# Redesigning a nanobody against a peptidyl-prolyl cis-trans isomerase

Target, peptidyl-prolyl cis-trans isomerase from Protacanthopterygii: MADAEDEKLPSGWEKRMSRSSSRVYYFNHITNASQWERPVGSGDGSGEPDKVRCSHLLVKHSQSRRPSSWREENITRSKEEALDLIQKYIEQMQSGEEEFEALASQFSDCSSARNGGDLGLFGRGQMQKPFEDASFALKVGDMSGPVFTDSGVHVILRTG

Starting nanobody, numbered sequentially along the chain: EVQLVESGGGLVQTGDSLRLSCAASGSDFSRLDLAWFRQAPGKQRELVARVTYRGTTDYADFAKVRFTISRDTAKQTVYLQMSSLRPEDTAVYYCAVLEGPFIYWGQGTQVTVSS

Here is the predicted structure of the unmutated complex.
């Protein structure tokens, strides 16, 4: 069966090669998500919704706009350390070891941690651009990779 | 809830200077992170400059040389000083408060730069 020529990846997705295994995987440059499985299209093609509902887990760092949170008055970790933490949380969620809401409640540097990371519904124009773009590019139920804003490093879960 | 009112826009000529003002009310100004954005016809809204509650500033590349953001806590006002204006600077300029991932917008003020 021919497979490479006749299929176009959904918006934002590109095929990549694993350096260590020679195995193909897929990366989304809008959400920074990676997966082994070929992504499927957005469904019926009904277009972008007016609003989405997302949760997030934020890890701040020393270069964040406000390097403090309910967890820590003076955040000193580096941007690289914040990214490493976000990657660890993503791996824990992808493996099934941890739930998004549980990790967000414990470790997010955003006040939304009190509600499992839930930010409620929002439309375009209401969030910083990298966060907005990633949120609107996710399918319901899907999780981003690391997303950078001036607040810090996020992982985003679309819940509606 | 914070309310933002921009002023100081208008019609100017290429090369002119213009100072935009944004009065903030309904919140403790000393705790706000503030920004200016602009939206030219047919384009997406883009960051011009921001200033944190501690006074740290950051600028878009196009604004770094010609524009200055500042804040005056006593007057509860954030400013955008624009110099050497060009027709490309024609846009609606918006004051904003940044809070976590959220942005709260003012109504905007029109700046038009004629040739």
């Amino acid at each position: 069966m021919a497979d490479a020529e006749d299929e176009k990846l959904p918006s934002g997705w590109e095929k990549r090669m694993s350096r260590s295994s020679s195995r193909v995987y897929y990366f989304n440059h809008i959400t920074n998500a990676s997966q082994w499985e070929r992504p499927v299209g957005s469904g019926d093609g009904s277009g972008e919704p007016d609003k989405v509902r997302c949760s997030h887990l934020l890890v701040k760092h020393s270069q964040s706009r406000r390097p403090s949170s309910w967890r820590e008055e003076n955040i000193t970790r580096s941007k690289e350390e914040a990214l490493d933490l976000i990657q660890k949380y993503i791996e824990q969620m992808q493996s099934g070891e941890e739930e998004f809401e549980a990790l967000a409640s414990q470790f997010s540097d955003c006040s939304s941690a009190r509600n499992g990371g839930d930010l409620g519904l929002f439309g375009r124009g209401q969030m910083q651009k990298p966060f907005e773009d990633a949120s609107f590019a996710l399918k319901v139920g899907d999780m981003s990779g690391p997303v950078f804003t001036d607040s810090g490093v996020h992982v985003i879960l679309r819940t509606g | 809830e914070v309310q933002l009112v921009e002023s100081g826009g208008g019609l100017v000529q290429t090369g002119d200077s213009l100072r935009l003002s944004c009065a903030a009310s309904g919140s403790d100004f000393s705790r706000l992170d503030l920004a200016w954005f602009r939206q030219a016809p047919g384009k997406q809204r883009e960051l011009v400059a921001r200033v944190t509650y501690r006074g740290t500033t950051d600028y878009a590349d196009f604004a770094k040389v010609r524009f200055t953001i500042s804040r005056d806590t006593a007057k509860q006002t954030v400013y955008l000083q624009m110099s050497s204006l060009r027709p490309e600077d024609t846009a609606v300029y918006y004051c904003a408060v940044l809070e976590g991932p959220f942005i709260y917008w003012g109504q905007g003020t029109q700046v038009t730069v004629s040739s």

Every structure and binding effect here is a computed estimate, presumably reasonable, and none has been measured.

## Step 1: Arg50Lys

We evaluate Arg50Lys in the binder's CDR2, and the variant is predicted to bind about as strongly as the starting design, our first incumbent. Arg50 rests against the target's Asp150 and forms a salt bridge with it. Lysine keeps the bridge but loses the packing, which suggests that positive charge is the more useful feature. With no clear gain, Arg50 stays.

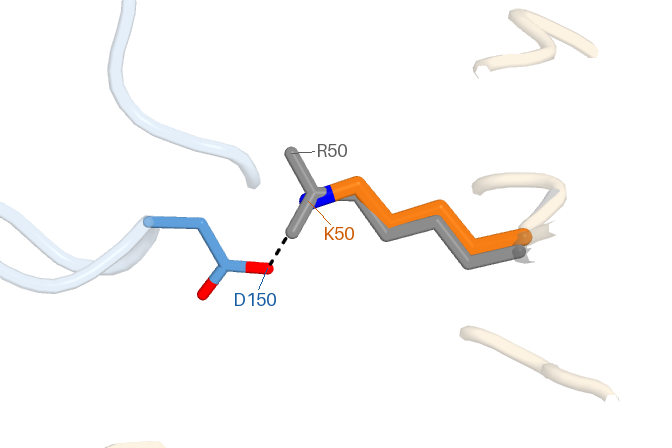
Arg50Lys beside the target's Asp150, with the old side chain in gray, the new one in orange and target residues in blue. Here and below, any dashes link polar atoms that lie close in one sampled model; the text goes by what most predictions agree on, which may be fewer bonds.

## Step 2: Thr56Val

With Thr56Val, also in CDR2, the binder is expected to bind more tightly. Neither side chain makes a lasting contact with the target, so the interface does not explain the gain. Valine resembles threonine in shape, with a methyl in place of the hydroxyl, and any benefit may arise within the nanobody itself. This variant becomes the incumbent.

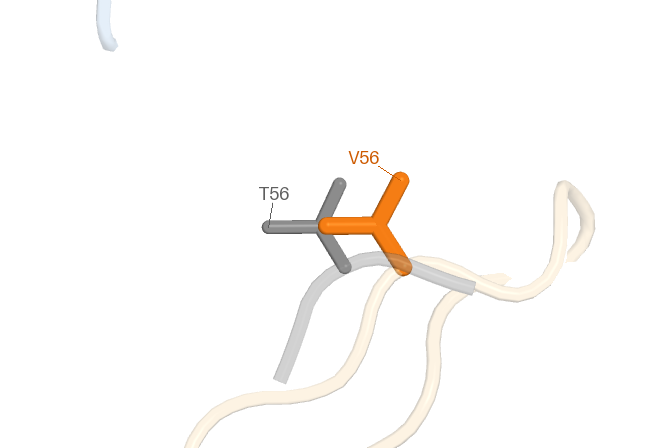
Thr56Val, with no target residue near enough to be drawn.

## Step 3: Phe102Val

In the Phe102Val variant, the modelled interaction with the target is strengthened. Phe102, in CDR3, lies against the target's Leu119 and Met127. The smaller valine keeps only Met127, while the binder's neighbouring Pro101 gains a contact with the target's His154. Removing the bulky ring may let the loop settle more comfortably, even at the price of a hydrophobic contact. Val102 is carried forward.

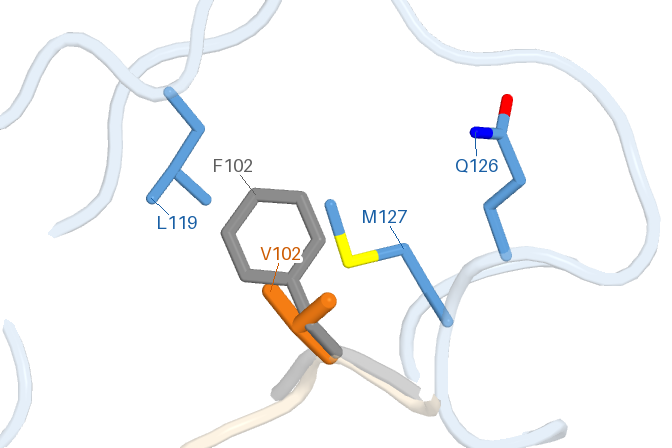
Phe102Val with the target's Leu119, Gln126 and Met127.

## Step 4: Leu98Glu

Testing Leu98Glu in CDR3 gives a binder predicted to bind more weakly than the incumbent. Leu98 leans against the target's Arg65 and hydrogen-bonds to it through the backbone. Glutamate might seem a natural partner for arginine, yet it only grazes Arg65 and the target's Gln128. The binder's Gly100 also loses its backbone hydrogen bond to Gln128. Leucine's nonpolar bulk apparently serves better here than a complementary charge, and it stays.

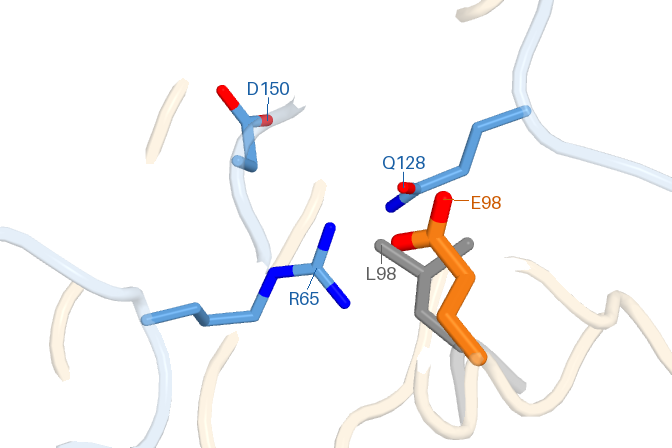
Leu98Glu with the target's Arg65, Gln128 and Asp150.

## Step 5: Gly100Ala

With Gly100Ala, the binder is expected to bind far less tightly. Gly100, in CDR3, makes backbone hydrogen bonds with the target's Arg65, Gln128 and Ser151. The alanine variant cannot be placed reliably on the target, so there are no new contacts to interpret. One possibility is that a methyl group disturbs this polar spot while offering no hydrogen bond in return. The incumbent is unchanged.

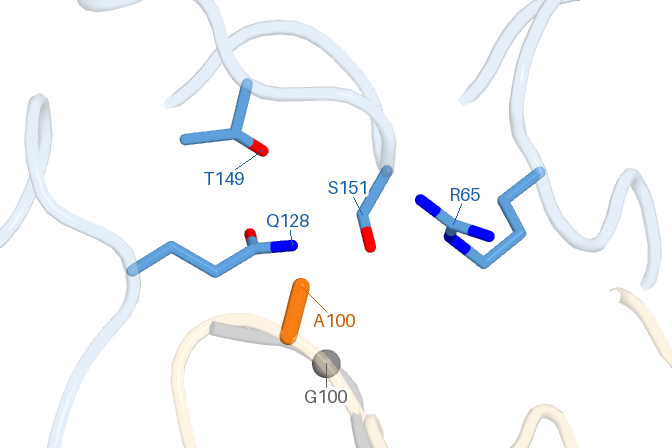
Gly100Ala with the target's Arg65, Gln128, Thr149 and Ser151.

## Step 6: Asp33Tyr

In the Asp33Tyr variant, the predicted interaction is greatly weakened. Asp33, in CDR1, sits against the target's Arg65 and forms salt bridges with both Arg65 and Arg66. With tyrosine, the binding mode becomes uncertain. The replacement removes a negative charge beside these arginines and adds a large ring, and either change could be responsible. Asp33 is retained.

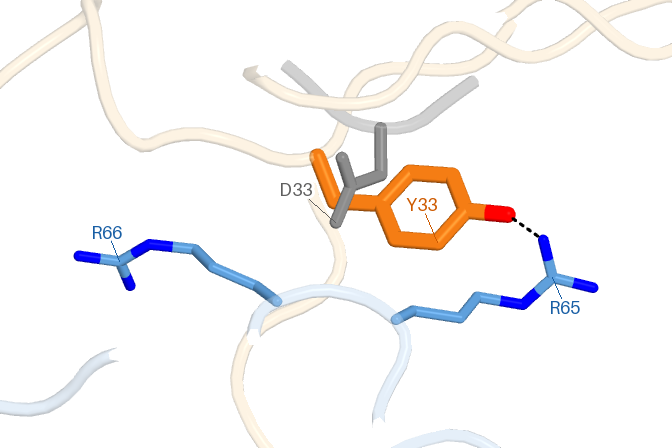
Asp33Tyr with the target's Arg65 and Arg66.

## Step 7: Gly100Asp

Next we evaluate Gly100Asp, and this binder is predicted to bind more strongly than the incumbent. Where glycine offers only backbone hydrogen bonds, aspartate forms salt bridges with the target's Lys60 and Arg65. It also nestles against the target's Ser151 and hydrogen-bonds to it. The binder's Glu99 now supplies backbone hydrogen bonds to Arg65 and Gln128, and its Pro101 trades the target's His154 for Leu119.

These gains seem to outweigh the nearby negative charge of the target's Asp150. The comparison with alanine is instructive: there is room for a side chain here, apparently provided it can engage the polar surroundings. Asp100 joins the incumbent.

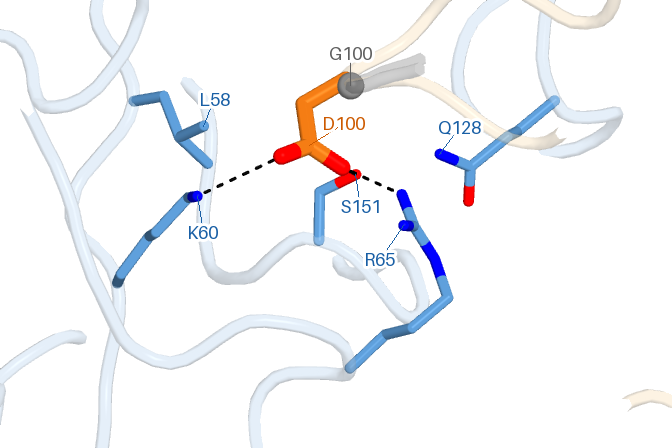
Gly100Asp with the target's Leu58, Lys60, Arg65, Gln128 and Ser151.

## Step 8: Val102Arg

With Val102Arg, tighter binding is expected. Valine touches only the target's Met127. Arginine preserves that contact and adds a hydrogen bond to the backbone of the target's Leu119. Its long, flexible side chain plausibly does both jobs, laying its hydrocarbon portion along the methionine while its polar tip reaches the backbone. The incumbent now carries Val56, Asp100 and Arg102.

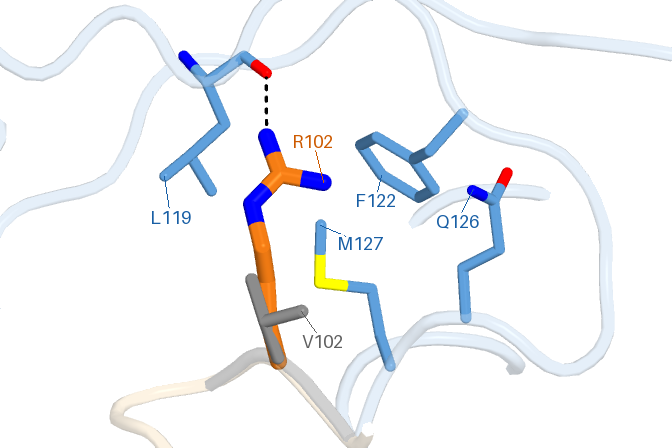
Val102Arg with the target's Leu119, Phe122, Gln126 and Met127.

## Step 9: Ile103Pro

In the Ile103Pro variant, the computed interaction is much weaker. Ile103, in CDR3, makes a backbone-to-backbone hydrogen bond with the target's Gln126, and it lies against Met127 and Gln128. The proline variant has no dependable bound structure. Proline lacks an amide hydrogen and restricts backbone geometry, so it probably disrupts this pairing. Ile103 stays.

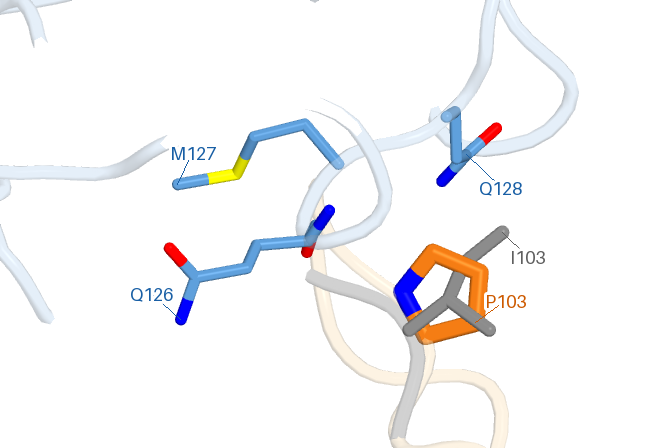
Ile103Pro, overlaid on the earlier design's pose, with the target's Gln126, Met127 and Gln128.

## Step 10: Leu98Lys

Evaluating Leu98Lys, we obtain a binder predicted to bind far more weakly than the incumbent. Lysine keeps leucine's packing and backbone hydrogen bond with the target's Arg65, and it adds a salt bridge to the target's Asp150. However, the binder's Asp33 loses its bridge to the target's Arg66, and the binder's Arg50, which touches Arg65 in the incumbent, parts from it. A new salt bridge seemingly cannot make up for unsettling the arrangement around these arginines. We keep Leu98.

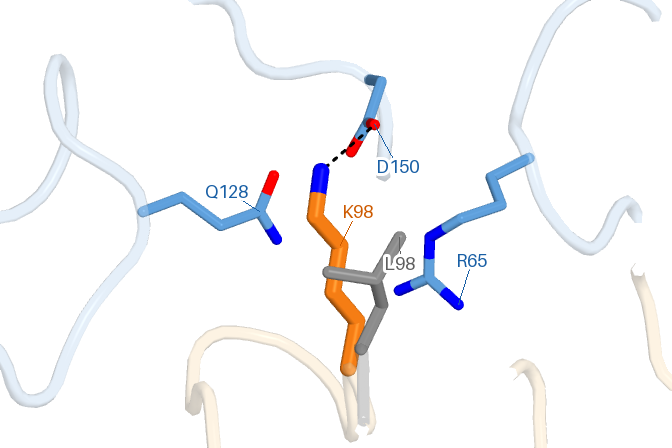
Leu98Lys with the target's Arg65, Gln128 and Asp150.

## Step 11: Leu98Ala

With Leu98Ala, the binder is expected to hold the target far less tightly. Alanine, like leucine, touches the target's Arg65 and keeps the backbone hydrogen bond, and the binder's Asp100 even gains a contact with the target's Leu58. But the binder's Arg50 separates from Arg65, and its Glu99 loses a backbone hydrogen bond to the same residue. Leucine's bulk may help position Arg65 for these other partners. The replacement is dropped.

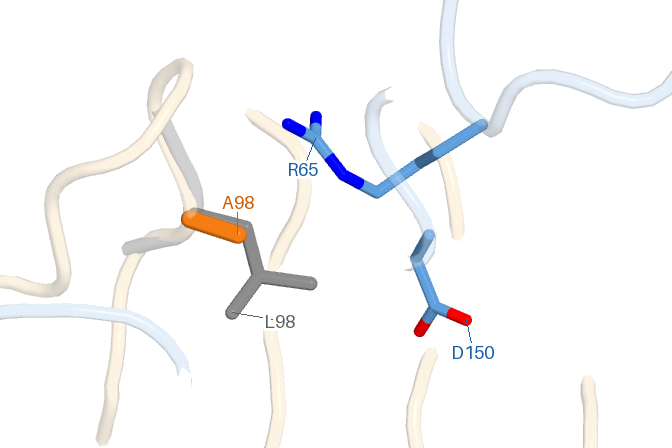
Leu98Ala with the target's Arg65 and Asp150.

## Step 12: Arg102Tyr

In the Arg102Tyr variant, the modelled interaction is weakened. Tyrosine reproduces arginine's contact with the target's Met127 and its hydrogen bond to the Leu119 backbone, and it also presses against Leu119. Further along the loop, though, the binder's Glu99 loses its backbone hydrogen bonds to the target's Arg65 and Gln128. Together with step 3, this suggests that an aromatic ring here gains local packing at the expense of the loop's overall fit. Arg102 remains.

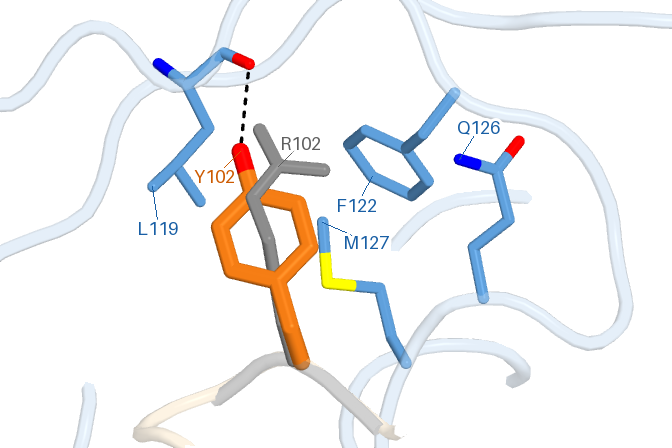
Arg102Tyr with the target's Leu119, Phe122, Gln126 and Met127.

## Step 13: Leu98Gln

We evaluate Leu98Gln, and the prediction is weaker binding than the incumbent's. Glutamine preserves both the packing and the backbone hydrogen bond with the target's Arg65. The binder's Asp100 moves away from the like-charged Asp150 of the target, which should do no harm, so the contacts leave the decline unexplained. Leucine stays, and the variants at this position together suggest that both its size and its nonpolar character matter.

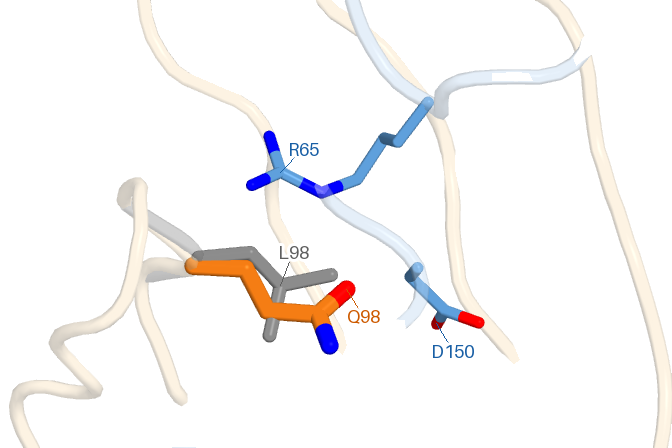
Leu98Gln with the target's Arg65 and Asp150.

## Step 14: Pro101Lys

With Pro101Lys in CDR3, much looser binding is expected. Pro101 fits against the target's His56, Leu119, Met127 and Phe131, and its backbone hydrogen-bonds to that of Gln128. Lysine keeps that bond and the Leu119 and Met127 contacts, but exchanges His56 and Phe131 for the target's Cys110.

The binder's Asp100 shifts too, gaining a contact with the target's Leu58 and a backbone hydrogen bond to Ser151 while losing its salt bridge to Arg65. The binder's Arg50 also stops touching Arg65. A compact, rigid ring probably suits this largely hydrophobic pocket better than a flexible, charged chain. Pro101 is kept.

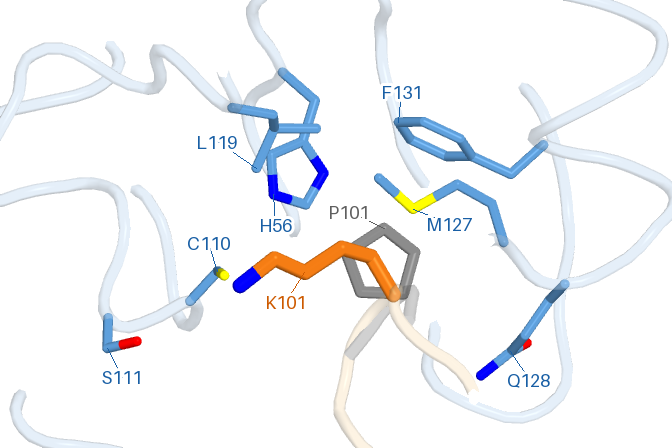
Pro101Lys with the target's His56, Cys110, Ser111, Leu119, Met127, Gln128 and Phe131.

## Step 15: Asp100Thr

In the Asp100Thr variant, the predicted interaction is essentially preserved. Threonine gives up aspartate's salt bridges to the target's Lys60 and Arg65, but it hydrogen-bonds to Arg65 and Ser151 and still rests against Ser151. The binder's Glu99 loses its backbone hydrogen bonds to the target's Arg65 and Gln128. Relief from repulsion by the target's Asp150 may offset these losses. A small hydrogen-bonding side chain seems sufficient here even without a charge, but with no clear gain, Asp100 stays.

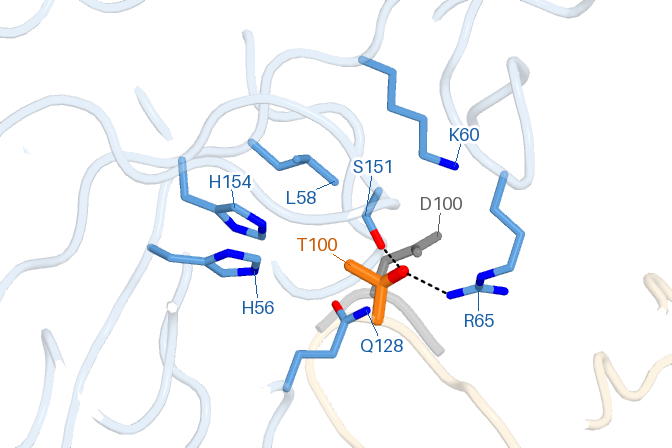
Asp100Thr with the target's His56, Leu58, Lys60, Arg65, Gln128, Ser151 and His154.

## The resulting design

The best design overall is the incumbent from step 8, which differs from the start by Thr56Val, Gly100Asp and Phe102Arg. It is predicted to bind far more strongly than the starting nanobody, and its interface is modelled with confidence.

Final sequence: EVQLVESGGGLVQTGDSLRLSCAASGSDFSRLDLAWFRQAPGKQRELVARVTYRGVTDYADFAKVRFTISRDTAKQTVYLQMSSLRPEDTAVYYCAVLEDPRIYWGQGTQVTVSS

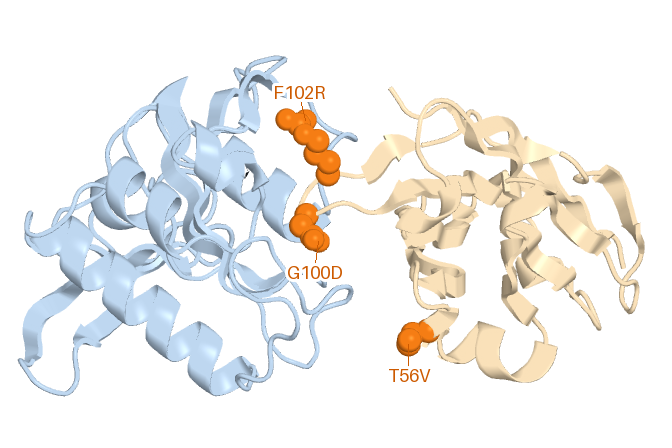
The whole final complex, with the target in pale blue, the binder in pale orange and the side chains that differ from the start as orange spheres.

## What this target wants from a binder

The predictions favor a binder that surrounds the target's Arg65 and Arg66 with well-matched partners. That means an acidic residue at binder position 33, leucine at 98, and a small polar side chain, aspartate or threonine, at 100, which also engages the target's Ser151. At binder position 50, either arginine or lysine pairs with the target's Asp150.

On the target's hydrophobic patch, the predictions favor the binder's Pro101 among His56, Leu119, Met127 and Phe131. Beside it, the binder's flexible Arg102 reaches the target's Leu119 backbone, and its Ile103 pairs with the backbone of the target's Gln126. Valine is preferred to threonine at binder position 56, for reasons the contacts do not reveal. The binder's Arg31 and Tyr53 also meet the target's Arg66, and its framework Trp105 bonds to the target's Gly125 backbone, though these positions remain untested.

The predictions disfavor tyrosine at binder position 33, a small, polar or charged substitute at 98, alanine at 100, lysine at 101, aromatic rings at 102 and proline at 103. Above all, they caution against a replacement that wins a contact of its own while costing its neighbours their hold on the target's arginines.